Interviewer: The target is Ecotin-like protein 2 from Leishmaniinae: MPAGMSDAAGKTLADFKAPYPEPTSQQRRYVIFLDPKGDSKELNDYKVELIPGRVEKVDGTNVYRMGGNIEERTIDGWGYPYYIVTLTTMSGTLMMPLGDAALKRPRFVAMNTKNLYRYNSRLPIVVYMPKDGELRYRIWTVKSTGSGTAKSTKAREM

The starting design is an 89-residue minibinder: NRRRLRRAFERFRREFLRRMRGLPLSQQRVLDKLLYQQLNYELDDDEPEDEVFFDDEDFAILESGDFQEARQASTRAFAEFIQEFRRRQ

Computed backbone of the complex, before any changes:
């Protein structure tokens, strides 16, 4: 899967000349560049999943999820989208862990919703995350067998 | 060692899920997700190849009284699998 290849183009956000807001002191800005696939294929055959979350110390037995939301905004006068993520609290199930699984380890805990967006290689995907968050993403295709979940990629801060 | 664990896990997974074929398919799916989550935790993998997502329906199942016996069985079975895998190393 070429999902991780989208950032290999050497592009920066400055190349797009649109006035994306600067992140606040409580935000970090992430940018994803998608590989071109052709207009028809991008519209019909591909989707992008945004996977915001936070690294938390968690046990190996319980199931955890991160609260929050993703707000879509547009740059005034340009119509280019960007996204603002809010992360709230982690929640988890209440099972007693057994043995070594009781040890809490750092793990990425994703938001509790699947967030799918149009694949459009002509625009960067620009996401403002809280400082303590991490953004991952995944490319979905219609040619996927449906038996497995494609590996996600960490987005790059810019 | 990680590849050996993954291969042994897949055999264990198939055998365990076969025993659970009497459960509703939705519960079997949640058990499968739990097994992969436990594997990913054991591998201590920040970017696992087999990522797991639990949606709202999955969480409702995880917390239902009807699922608790199966959930405890999966947790115990995985712990036994890991203990045996480590013993053979």
């Amino acid at each position: 899967m070429p999902a991780g290849m989208s950032d290999a183009a050497g592009k920066t956000l400055a190349d797009f000349k649109a006035p994306y807001p600067e992140p606040t002191s409580q935000q970090r800005r992430y940018v994803i560049f998608l590989d071109p696939k052709g207009d028809s294929k991008e519209l019909n055959d591909y989707k992008v999943e945004l996977i915001p979350g936070r690294v938390e110390k968690v046990d190996g037995t319980n199931v955890y999820r991160m609260g929050g939301n993703i707000e879509e905004r547009t740059i005034d006068g340009w119509g280019y989208p960007y996204y603002i993520v809010t992360l709230t609290t982690m929640s988890g199930t209440l099972m007693m862990p057994l043995g070594d699984a009781a040890l809490k380890r750092p793990r990425f805990v994703a938001m509790n919703t699947k967030n799918l967006y149009r694949y459009n290689s002509r625009l960067p995907i620009v996401v403002y995350m809280p400082k303590d968050g991490e953004l991952r993403y995944r490319i979905w295709t219609v040619k996927s067998t449906g038996s497995g979940t494609a590996k996600s990629t960490k987005a790059r801060e810019m | 060692n990680r590849r050996r664990l993954r291969r042994a896990f897949e055999r264990f997974r198939r055998e365990f899920l076969r025993r659970m074929r009497g459960l509703p398919l939705s519960q079997q799916r949640v058990l499968d997700k739990l097994l992969y989550q436990q594997l990913n935790y054991e591998l201590d993998d920040d970017e696992p190849e087999d990522e797991v997502f639990f949606d709202d329906e999955d969480f409702a199942i995880l917390e239902s009284g009807d699922f608790q016996e199966a959930r405890q069985a999966s947790t115990r079975a995985f712990a036994e699998f890991i203990q045996e895998f480590r013993r053979r190393q």

Where do they meet?

Designer: Binder helices cover the target's loops around G60, T93 and D100, while an acidic binder loop runs past target R107, R136 and K154. Every structure and outcome here is computed, not measured.

Interviewer: Each round edits the template, the best design so far. With E42L and R71L, is binding predicted to get stronger?

Designer: No, it weakens. Binder R71, in helix 4, hydrogen-bonds to target T93, whereas leucine only rests against target M95. Position 42 is peripheral either way, so the lost bond is a plausible cause.

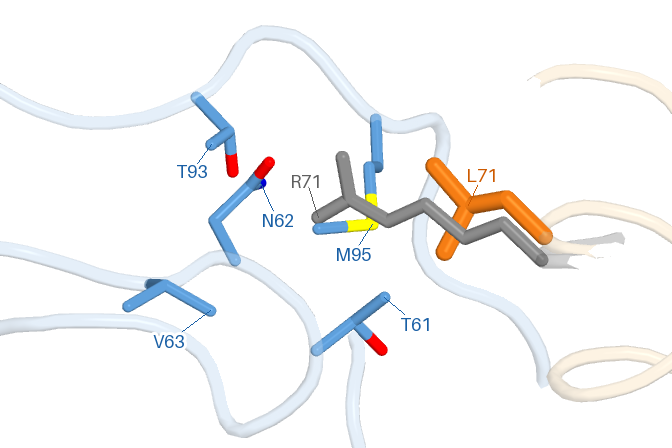
R71L near target T93 and M95, with the old side chain gray, the new one orange and target residues blue. Only one of the repeated predictions is pictured each time, with dashes for its possible hydrogen bonds; the discussion ignores those that don't recur across predictions.

Interviewer: Would predicted binding suffer with Y41H and I61V?

Designer: No, it improves, and this becomes the template. In helix 2, histidine keeps tyrosine's contacts with target D59, G60, A101, L103 and R105, adding a hydrogen bond to R107. The smaller polar ring may fit better, though V61, which has no stable contact, could contribute.

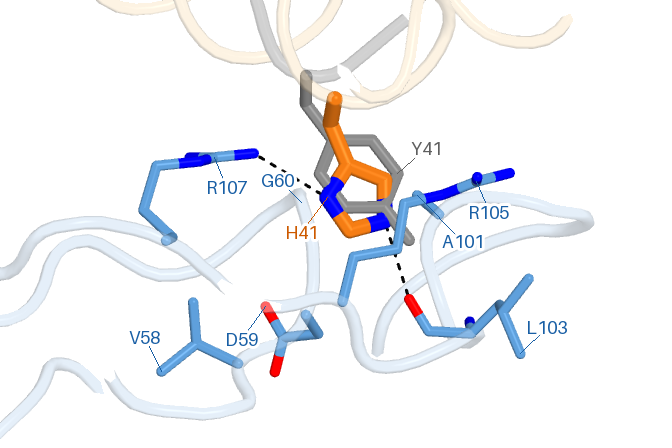
Y41H among target G60, L103, R105 and R107.

Interviewer: Are H41E, E42K and E51Q likely to reinforce the interaction?

Designer: No, they likely undermine it badly. Binder E41 pairs with target R105 and R107, and K42 with D100, but the ring's packing disappears and the pose shifts. Binder Q51 also loses glutamate's links to target R136 and S152. Matching charges apparently cannot compensate.

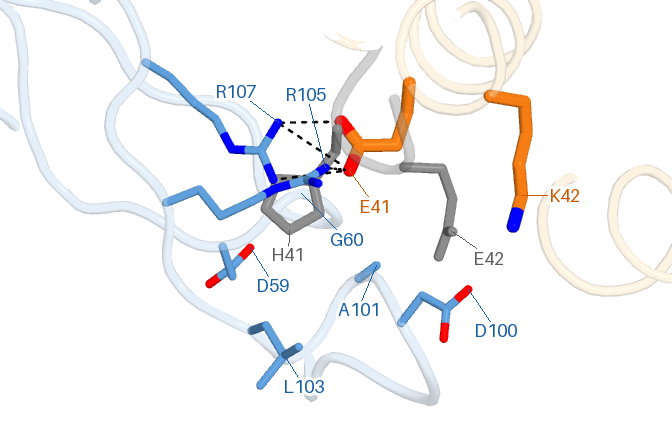
H41E and E42K beside target D100, R105 and R107.

Interviewer: Up, down or flat: what is predicted for Q37N with H41G?

Designer: Down. In helix 2, N37 still hydrogen-bonds to the target, but glycine keeps only the backbone bond to target R105, and the binder shifts. The missing ring probably matters.

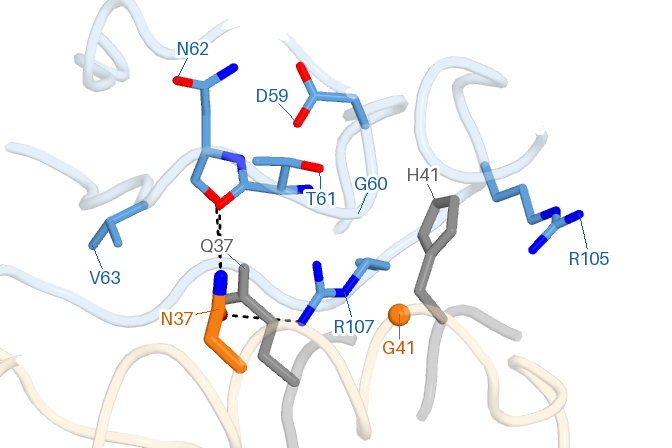
H41G and Q37N near target G60, N62 and R105.

Interviewer: Tell me what H41Y and R71Q do to predicted affinity.

Designer: They leave it about unchanged, so the template stays. Tyrosine fills histidine's place and adds a bond to the backbone of target D100, while glutamine loses arginine's bonds to target T61 and T93. The effects may offset each other, or both may be small.

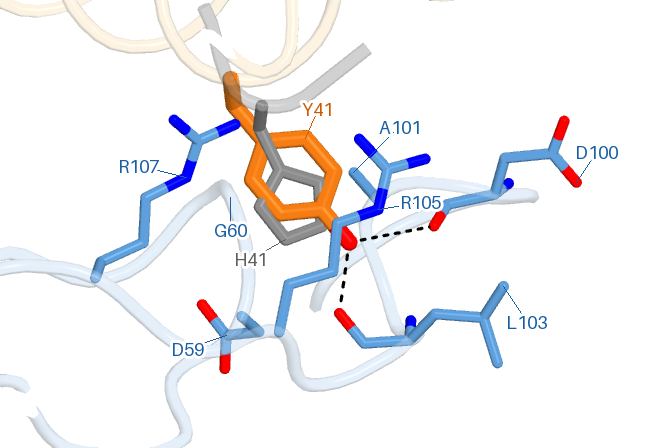
H41Y beside target D100, L103 and R105.

Interviewer: Would Q37E, E63F and R71E strengthen the modelled binding?

Designer: No, it weakens sharply. Binder E37 loses the bonds to the backbone of target G60 and N62, plausibly because glutamate cannot donate hydrogen bonds as an amide does. In helix 3, F63 trades a salt bridge with target R65 for contact with T93. Binder E71 keeps only target M95. Any of these could hurt.

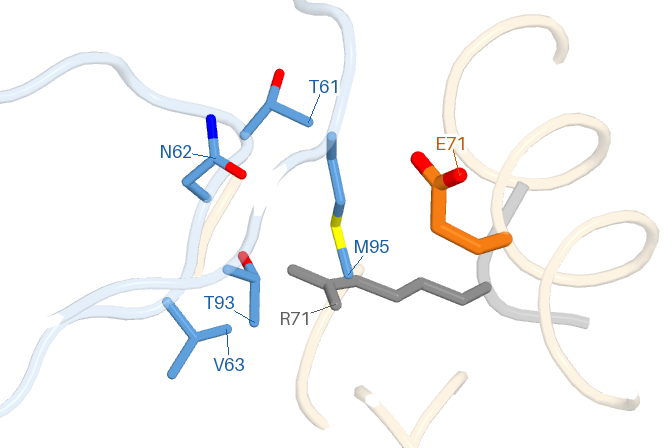
R71E near target T61, T93 and M95.

Interviewer: Is binding expected to suffer with E42A and T75D?

Designer: No, it improves, and both edits carry forward. Alanine removes a negative charge near target D100, presumably easing repulsion. In helix 4, D75 only grazes target L98, which threonine lay against, while binder Q37 gains a bond to target R107. Neither edit is tested alone.

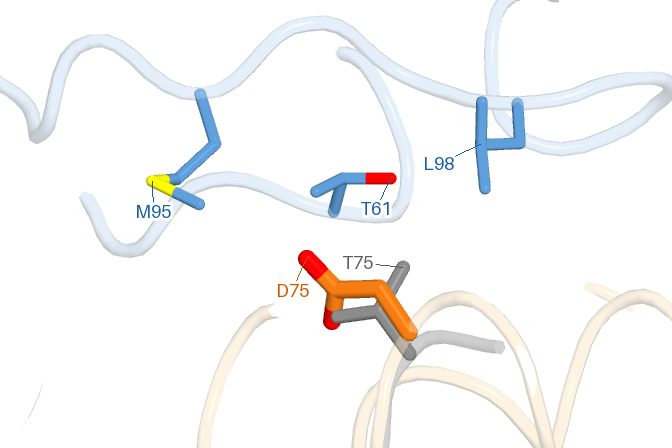
T75D near target T61, M95 and L98.

Interviewer: Are H41K and E49M likely to reinforce binding?

Designer: No, the prediction is far worse, with a different pose. Lysine loses histidine's contacts and merely brushes target Y64. A positive charge probably sits poorly beside target R105 and R107. Binder loop position 49 makes little contact before or after.

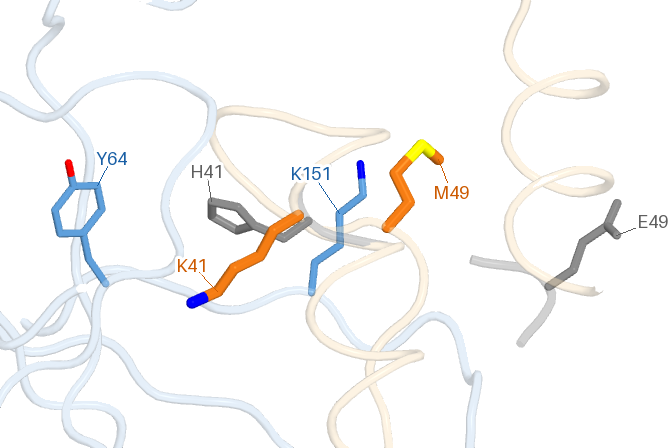
H41K and E49M with target Y64 and K151, the old binder overlaid on the new pose.

Interviewer: Up, down or flat for E47F with R71N, as modelled?

Designer: Down, with a shifted pose. In the binder loop, F47 lies against target R136 and S152 through K154, but gives up the salt bridge to K154. The short N71 loses the bonds to target T61 and T93. The new packing seems insufficient to repay those losses.

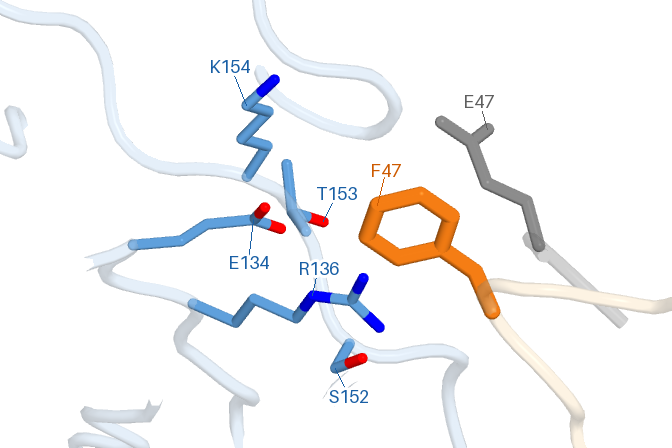
E47F beside target R136, T153 and K154.

Interviewer: What do Q37M and D56F do to computed affinity?

Designer: They lower it greatly. Methionine loses glutamine's bonds to target G60, N62 and R107. In helix 3, F56 abandons aspartate's bond to target N112 and meets target K47 and V142 as the binder shifts. Both polar groups may help hold the pose.

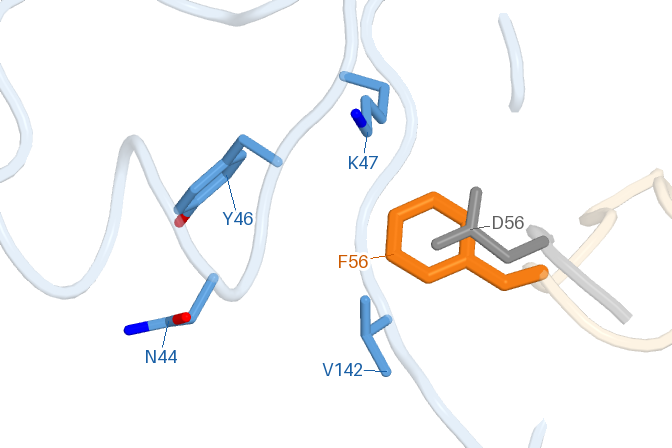
D56F with target K47 and V142, the old binder overlaid on the new pose.

Interviewer: If the binder carries Y36R, D50N and E51F, does predicted binding get stronger?

Designer: Yes, and this is the new template. Binder position 51 exchanges polar links to target R136 and S152 for nonpolar contact with F108 and A110, while binder P48 settles against target R136. Binder positions 36 and 50 have no lasting contact before or after, so covering that hydrophobic patch is the likeliest explanation, though unproven.

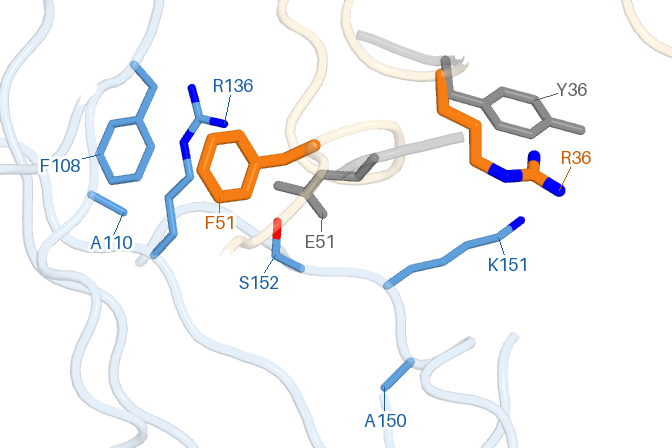
E51F and Y36R, with target F108, A110, R136 and S152.

Interviewer: Would P48R and R71I hurt predicted binding?

Designer: Yes, severely. Proline nestles against target R136, T153 and K154, whereas arginine loses that fit and puts like charge beside R136. Binder I71 cannot hydrogen-bond to target T61 or T93, and binder H41 loses its backbone links too.

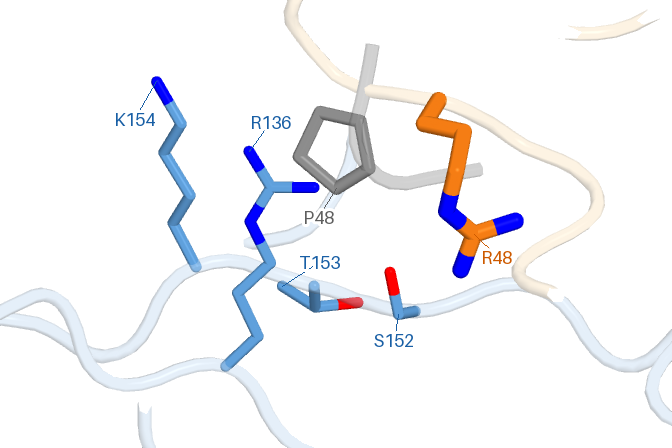
P48R near target R136, T153 and K154.

Interviewer: Is the interaction likely to be reinforced by E49M and R86L?

Designer: No, likely much undermined. Methionine touches target K151 as glutamate does, though without the complementary charge. In helix 4, leucine forfeits the salt bridge to target D100. Either lost charge could matter.

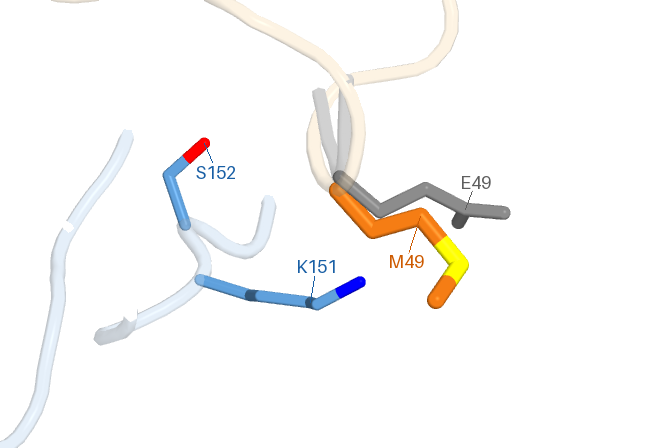
E49M beside target K151 and S152.

Interviewer: Up, down or flat in the prediction for P48A with F51W?

Designer: Down. Tryptophan keeps target F108 and A110, reaches target I51 and bonds to the backbone of F108. Alanine loses target K154, and binder H41 loses its bond to target R105. Perhaps proline's rigidity helps, or tryptophan is too bulky.

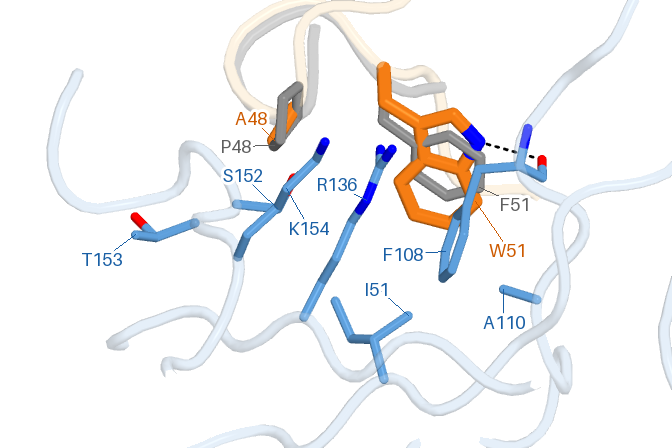
P48A and F51W with target I51, F108, A110 and K154.

Interviewer: Tell me what R76E and R86K do to expected affinity.

Designer: They lower it steeply. Binder R76 only skims target L98, E76 makes no firm contact, and K86 keeps the salt bridge to target D100. Those contacts don't explain the drop, although binder H41 loses its hold on target L103 and R105.

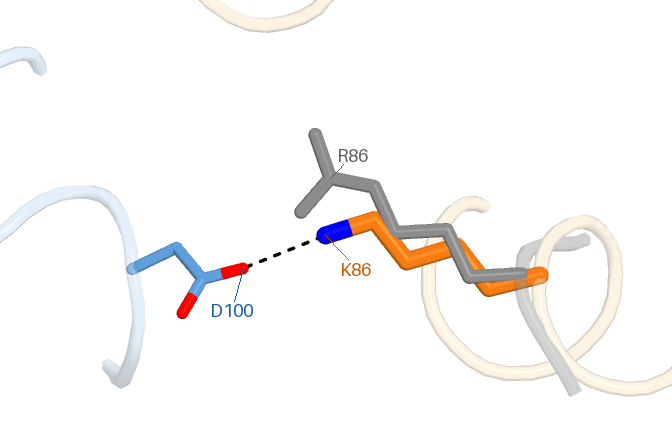
R86K beside target D100.

Interviewer: Which design comes out best?

Designer: The template from round 11, predicted to bind far better than the start, with a confidently modelled interface. It carries Y36R, Y41H, E42A, D50N, E51F, I61V and T75D: NRRRLRRAFERFRREFLRRMRGLPLSQQRVLDKLLRQQLNHALDDDEPENFVFFDDEDFAVLESGDFQEARQASDRAFAEFIQEFRRRQ

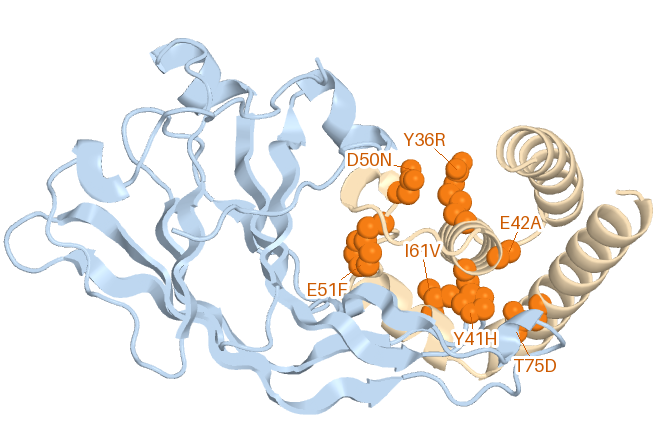
The final complex, with the target pale blue, the binder pale orange and side chains that differ from the start as orange spheres.

Interviewer: What does this target want from a binder?

Designer: The predictions favor a ring at binder position 41, histidine or possibly tyrosine, beside target G60 and R105, and a hydrogen-bond donor such as Q37 facing target N62. In the binder loop, they favor compact P48 against target R136 and F51 over F108 and A110, with acidic neighbors facing the target's basic residues. Binder F53, F54, F59 and L62 supply further packing, though they go untested. Binder R71 reaches target T61 and T93, and R86 pairs with D100.

Avoid charge or glycine at binder position 41, positive charge at 48, and probably an acid at 42. Be wary of trading hydrogen bonds or salt bridges for hydrophobic side chains unless a nonpolar patch awaits them. Because the edits come in groups, each preference remains an inference.